A helical minibinder against a sigma-70 region 2 protein from Aneurinibacillus

The starting design is a 91-residue minibinder that lays its second and third helices across a mostly helical face of its target, an RNA polymerase sigma-70 region 2 domain-containing protein from Aneurinibacillus. All structures and effects on binding described here are computed predictions rather than measurements.

Target sequence, possibly a single domain of the protein: MVGSSQEIEGLVYRTAHYVLKNKDDAILAAQQALIEIYKTIHFYKETENFTMWIQRKVTTSCMEICKPIKFT

Starting binder sequence: MSPEEEIRRQLKELASAPDPELLKVLKRLLKRAKIENIKELRRSKAKFNEAVRNGDEEAIEKYKKKMEPLEIIGDELDEVYAEIVELEAAQ

Target residues are always labelled as such, and all others belong to the binder. Helix 2 sets a row of leucines against target V2, I8, L34 and Y38, while R32 forms a salt bridge with target E9 and N37 hydrogen bonds to target Q31. Helix 3 runs from target D24 over target L28 and I35 to target Y38. Each variant is made from, and compared with, the best design so far, called the incumbent.

The first variant carries R32→Y and A33→E in helix 2, where R32 pairs with target E9 and A33 grazes target Q31 and L34. Taken together, the changes appear to disfavor predicted binding strongly. No reliable complex emerges. Losing the salt bridge and crowding a carboxylate into an alanine's space are both plausible causes.

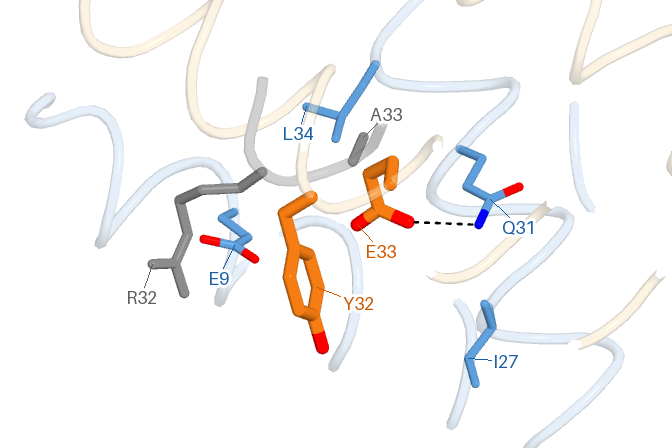
A33→E and R32→Y beside target E9, Q31 and L34, with old side chains in gray, new ones in orange and target residues in blue. In every panel, a dashed line is a polar contact in that particular model; the discussion ignores those that don't recur across predictions.

E36→V replaces a helix 2 glutamate that skims target Q31, and P69→R a helix 3 proline resting on target L28. The pair renders the binder more potent in predicted binding, and this variant becomes the incumbent. R69 keeps the leucine contact and hydrogen bonds to the backbone of target I65, while V36 lightly meets target Y13, I27 and Q31. The A33 backbone gains a hydrogen bond to target Q31 and E40 settles against target I27, although L77 and V80 lose some packing. Either arginine's reach or a less polar position 36 could be responsible.

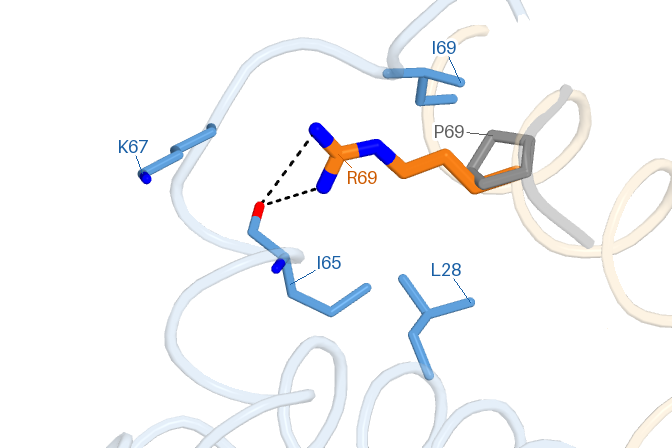
P69→R with target L28 and I65.

Here E13→R, E21→F, A33→P and L77→K are examined. Neither glutamate has a lasting target contact, whereas the A33 backbone bonds to target Q31 and L77 in helix 3 lies on target I35. Predicted binding is greatly diminished, and the binder cannot be placed with confidence. Proline may distort helix 2, and lysine would bring charge onto a nonpolar patch.

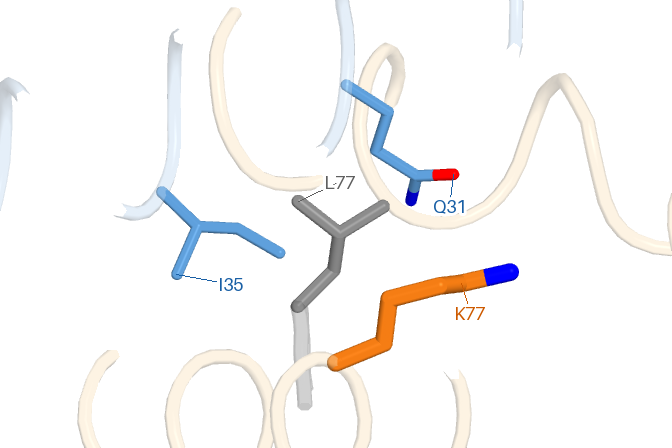
L77→K with target Q31 and I35.

The next variant combines E40→K, Y63→E, I73→R and E76→Y. E40 sits on target I27 near target D24, which Y63 brushes. In helix 3, I73 covers target L28 and Q31, and E76 lies on target I35 while pairing with target K39. As a set, the changes appear to disfavor modelled binding heavily. No dependable pose results, perhaps because arginine at 73 puts a charge in the middle of the interface.

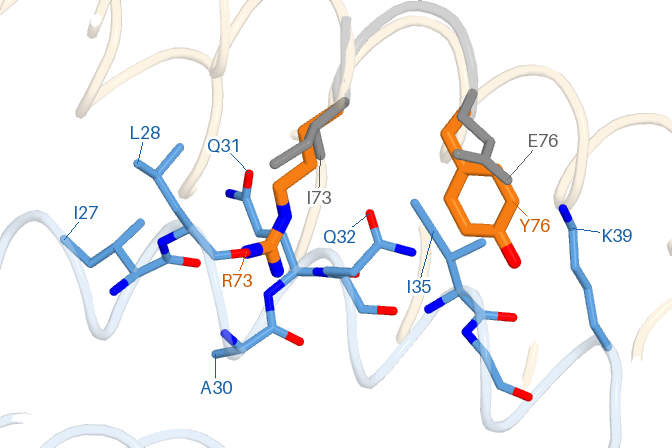
I73→R and E76→Y laid onto the incumbent's pose, with target L28, Q31, I35 and K39.

E13→D, L30→N, L70→I and I73→F alter one noncontacting residue and three nonpolar contacts: L30 with target L34 and Y38, L70 with target L28, and I73 with target L28 and Q31. They render the binder far less potent in predicted binding. Its placement is uncertain, but asparagine probably suits the nonpolar patch poorly, and phenylalanine may be too bulky at 73.

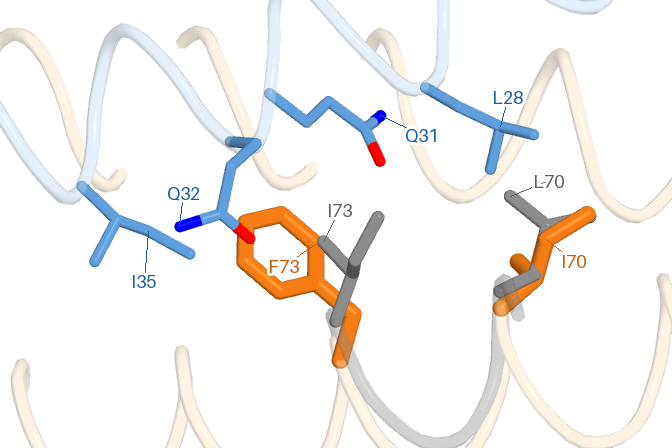
I73→F and L70→I overlaid on the incumbent's pose, with target L28, Q31 and Q32.

Here R28→T and L77→M are examined. R28 in helix 2 just reaches target M1 and S5, and L77 rests on target I35. Computed binding is diminished. T28 stays near target S5 and M77 meets both target Q31 and I35, but L30 loses its packing against target L34 and Y38. That loss may outweigh the methionine's added contact.

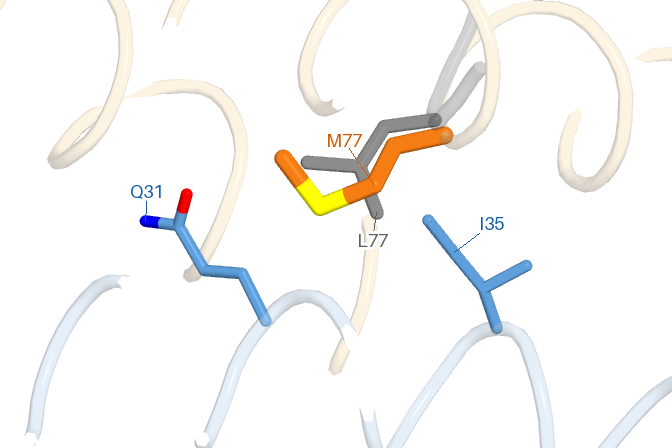
L77→M with target Q31 and I35.

E76→L and I84→V both fall in helix 3, where E76 contacts target I35 and K39, and I84 leans on target Y38. Together they appear to disfavor predicted binding. Both new residues keep the nonpolar contacts, and L87 reaches target Y38. However, the salt bridge to target K39 disappears and L30 leaves target L34, either of which could explain the decline.

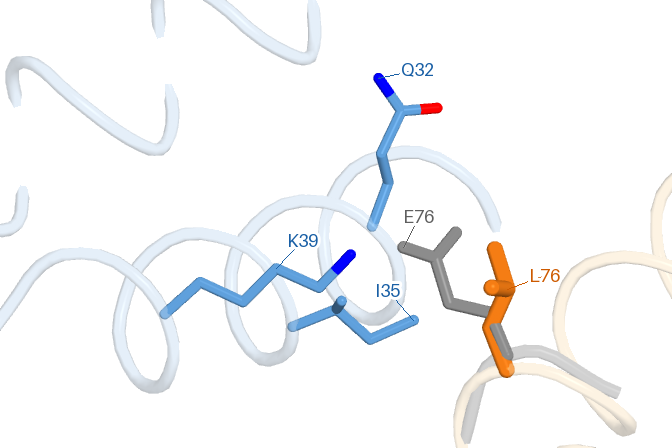
E76→L with target Q32, I35 and K39.

Another variant makes R32→E, V36→E, R69→I and E76→H. R32 and E76 pair with target E9 and K39 respectively, R69 bonds to the backbone of target I65, and V36 lies loosely by target I27. The changes render the binder much less potent in modelled binding, with no trustworthy arrangement of the chains. Glutamate at 32 would likely repel target E9, and isoleucine cannot supply arginine's side-chain hydrogen bond.

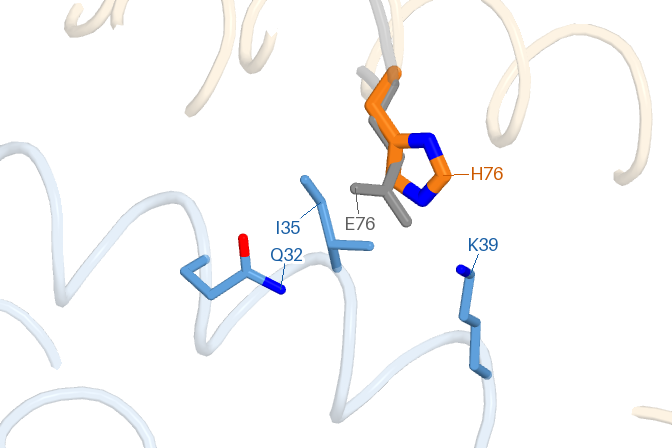
E76→H placed on the incumbent's pose, with target Q32, I35 and K39.

Here L29→A and K66→F are examined. L29 in helix 2 nestles among target S5, I8, E9 and L34, and K66 in helix 3 forms a salt bridge with target D24. Predicted binding is essentially unaffected, so the incumbent stays. A29 retains only glancing contacts, whereas F66 spreads over target D24 and L28, and V25 reaches target I8. These gains may offset the missing leucine.

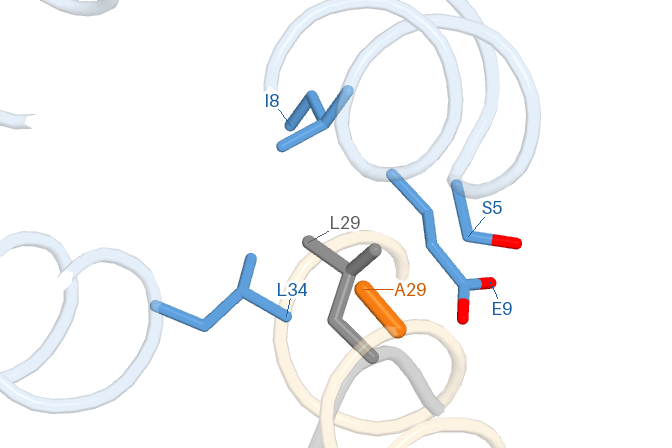
L29→A with target S5, I8, E9 and L34.

V36→P and I72→K replace a valine in light contact with target Y13, I27 and Q31 and a helix 3 isoleucine with no persistent partner. Jointly they appear to disfavor computed binding strongly. Contacts at both sites are unchanged, but the bond from A33 to target Q31 is lost, as is packing of L30 on target Y38 and K66 on target D24. L30 now touches target I35, suggesting that proline shifts helix 2.

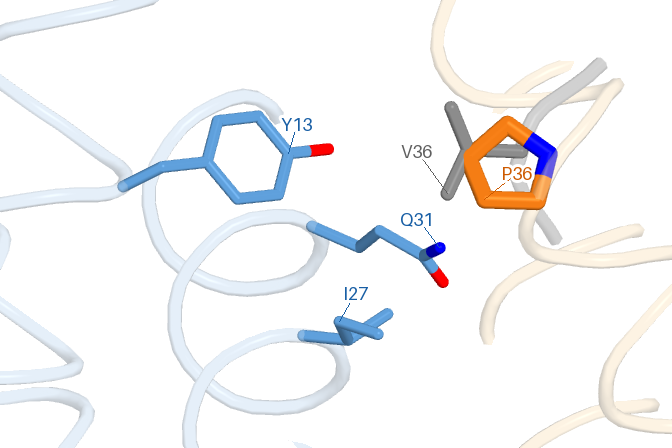
V36→P with target Y13, I27 and Q31.

S16→A, L29→R, I73→V and V80→I come next. Loop residue S16 brushes target H42, L29 fills the space by target I8 and L34, I73 covers target L28 and Q31, and V80 meets target Y38. The set renders the binder far less potent in predicted binding and leaves its pose unresolved. Since alanine was accommodated at 29, a long charged side chain there is a likelier cause than the loss of leucine, though the other changes may contribute.

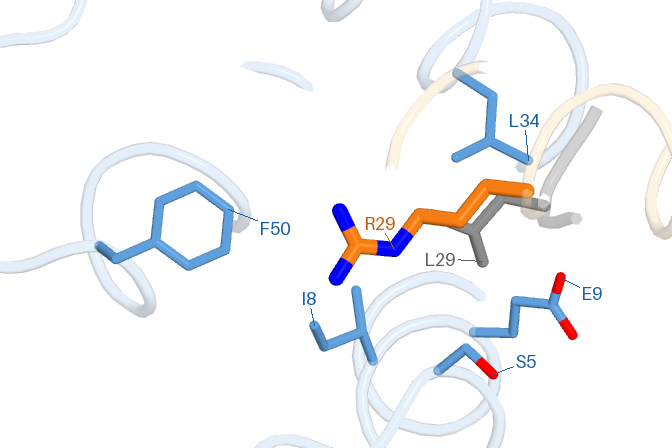
L29→R with target S5, I8, E9, L34 and F50.

Here L30→E, R32→K, K66→V and E83→K are examined. L30 lies against target L34 and Y38, R32 and K66 pair with target E9 and D24 respectively, and E83 in helix 3 hydrogen bonds to target Y38. Modelled binding is sharply diminished, and no convincing complex forms. Burying a carboxylate at 30 is a plausible cost, in line with the earlier variant carrying asparagine there.

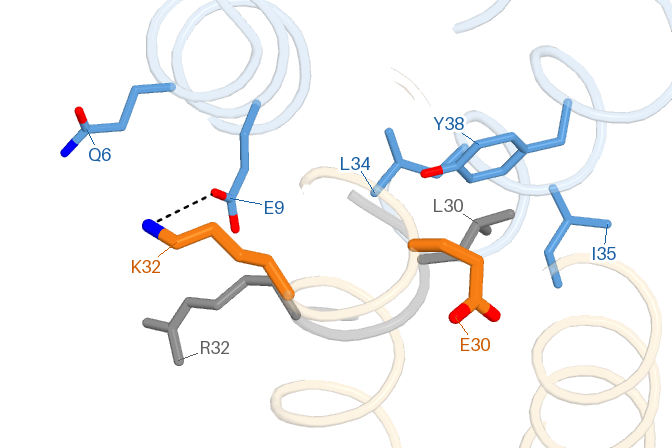
L30→E and R32→K with target E9, L34 and Y38.

K66→R, R69→V, I72→V and E83→M all lie in helix 3. I72 has no regular partner, while K66, R69 and E83 make polar contacts with target D24, I65 and Y38 respectively. Taken together, they appear to disfavor predicted binding. R66 trades its salt bridge for a bond to the backbone of target D24, and V69 and M83 keep their packing but lose their hydrogen bonds. E76 also parts from target K39, and L26 from target Y38. Nonpolar contact alone may not make up for the lost polar links.

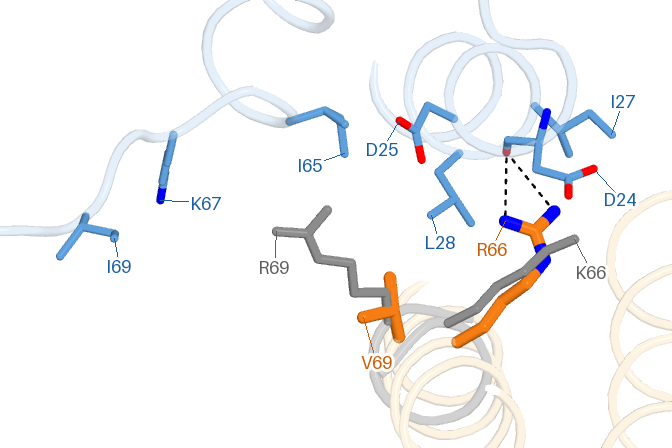
K66→R and R69→V with target D24, L28 and I65.

The following variant has L14→E, L30→I, S44→G and K66→Y. L14 in helix 1 and S44 in helix 2 lack stable target contacts, L30 touches target L34 and Y38, and K66 pairs with target D24. The changes render the binder more potent in predicted binding, and all four pass into the new incumbent. Y66 gives up the salt bridge and lies across target D24 and L28, while I30 keeps only target L34. The ring's broader coverage, also seen with phenylalanine, may explain the gain, but no variant isolates it.

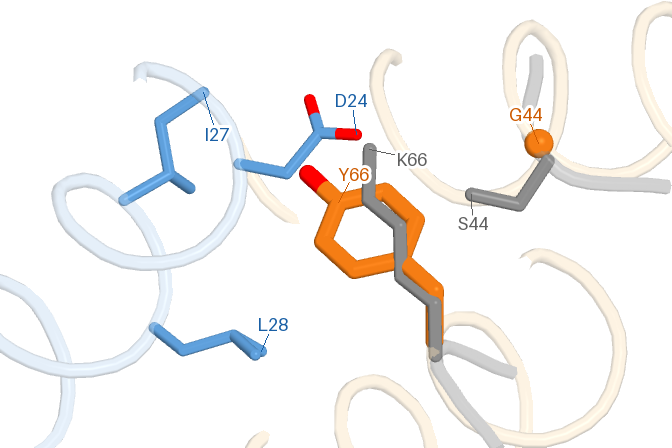
K66→Y and S44→G with target D24, I27 and L28.

Here N37→H, K62→Y, L70→Q and E76→S are examined. N37 bonds to target Q31, K62 in helix 3 skims target D24, and L70 rests on target L28. E76 now lies on target I35 without a steady salt bridge. Computed binding is about the same, and the changes are not kept. H37 and S76 make only faint contact, but Q70 hydrogen bonds to target Q31, Y62 bonds to target D24, and R69 pairs with target D25. Q70 may take over the role of N37.

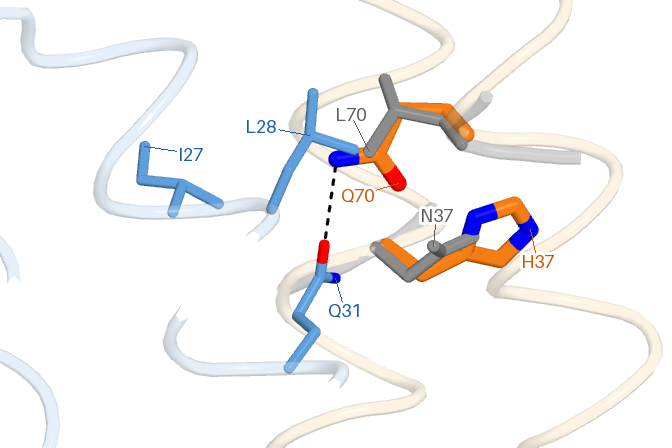
L70→Q and N37→H with target I27, L28 and Q31.

V36→T, N37→V, Y66→N and I73→L surround the middle of the site. V36 grazes target Q31 and N37 bonds to it, while Y66 and I73 both cover target L28. In combination, the changes appear to disfavor predicted binding strongly. T36 and L73 gain packing against target Q31, but that residue loses its hydrogen bonds to position 37 and the A33 backbone, and N66 scarcely reaches target L28. The extra packing seemingly cannot replace those bonds and the ring.

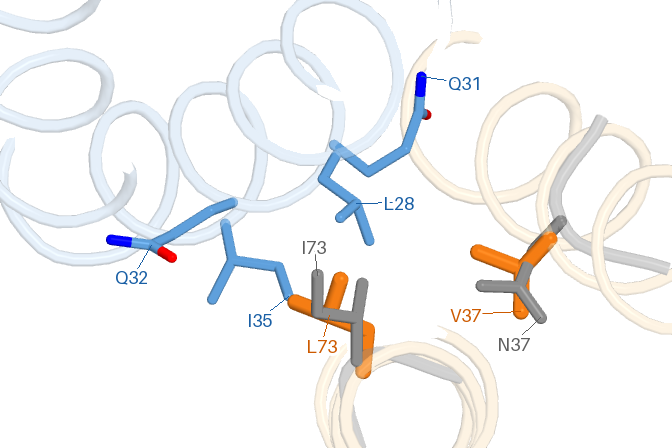
I73→L and N37→V with target L28, Q31 and Q32.

R9→Q alters a helix 1 residue with no sustained target contact, and E83→D shortens the side chain bonded to target Y38. They render the binder neither more nor less potent in modelled binding, and the incumbent stands. Q9 remains unengaged, and D83 preserves both the hydrogen bond and the packing, so either carboxylate seems to serve.

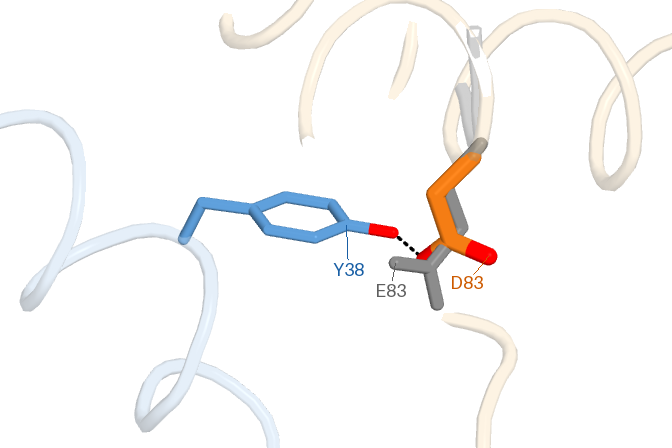
E83→D with target Y38.

Here L11→R in helix 1 and P18→L in the following loop are examined. Neither original residue consistently touches the target. Predicted binding is largely unaffected, and neither change is retained. L18 reaches target I41 and H42, while R11 approaches the like charge of target K39. The effects may cancel, or both may be too peripheral to matter.

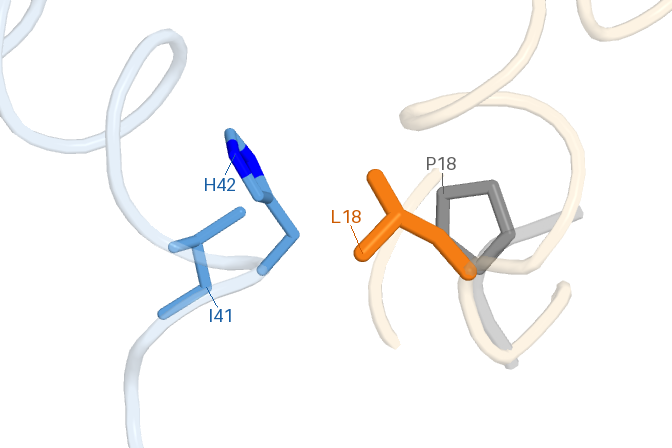
P18→L with target I41 and H42.

N37→L and L87→W replace the asparagine bonded to target Q31 and a leucine late in helix 3 that brushes target Y38. As a pair, they appear to disfavor predicted binding strongly. L37 loses the hydrogen bond and W87 remains marginal. Elsewhere, A15 meets target H42, L22 meets target F50, and D19 nears the like charge of target E46. The lost bond is a likely cause, as with valine at 37, although tryptophan cannot be excluded.

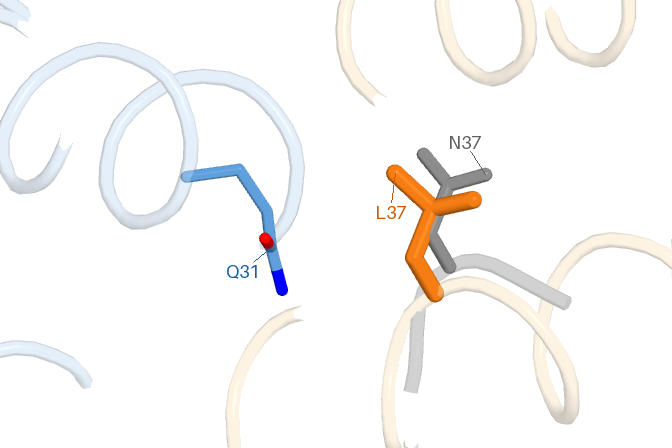
N37→L with target Q31.

The best design overall carries L14→E, L30→I, E36→V, S44→G, K66→Y and P69→R. Its predicted binding is far better than that of the starting design, and its interface is modelled with confidence.

Final binder sequence: MSPEEEIRRQLKEEASAPDPELLKVLKRLIKRAKIVNIKELRRGKAKFNEAVRNGDEEAIEKYKKYMERLEIIGDELDEVYAEIVELEAAQ

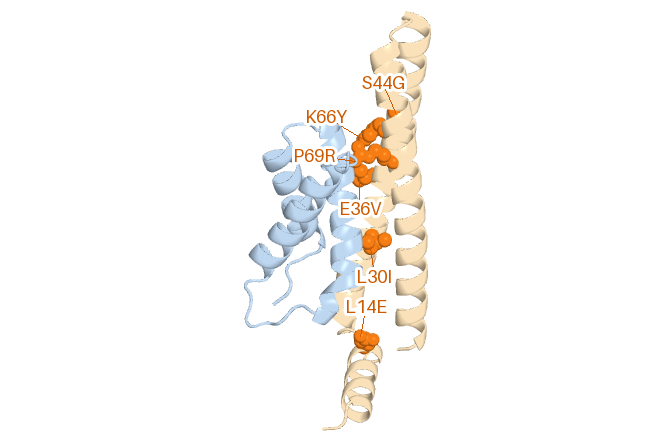
The whole final complex, with the target in pale blue, the binder in pale orange and side chains that differ from the start as orange spheres.

The predictions favor a binder whose two contacting helices cover the target's nonpolar stripe and hydrogen bond to the polar groups within it. Target L34 takes aliphatic side chains at 29 and 30, target I35 takes L77, and target Y38 takes L26, V80 and I84, with a carboxylate of either length at 83. Target L28 is well served by an aromatic ring at 66, an aliphatic residue at 73 and an arginine at 69 that also reaches the backbone of target I65. Target Q31 appears to want hydrogen-bond partners, supplied by the A33 backbone and by N37 or possibly a glutamine at 70. Arginine at 32 complements target E9.

Because every variant combines changes, these preferences are inferences. The predictions argue against proline at 33 or 36, charge at 29, 30, 33, 73 or 77, and nonpolar replacements at 37, 69 or 83 that remove a hydrogen bond without supplying another.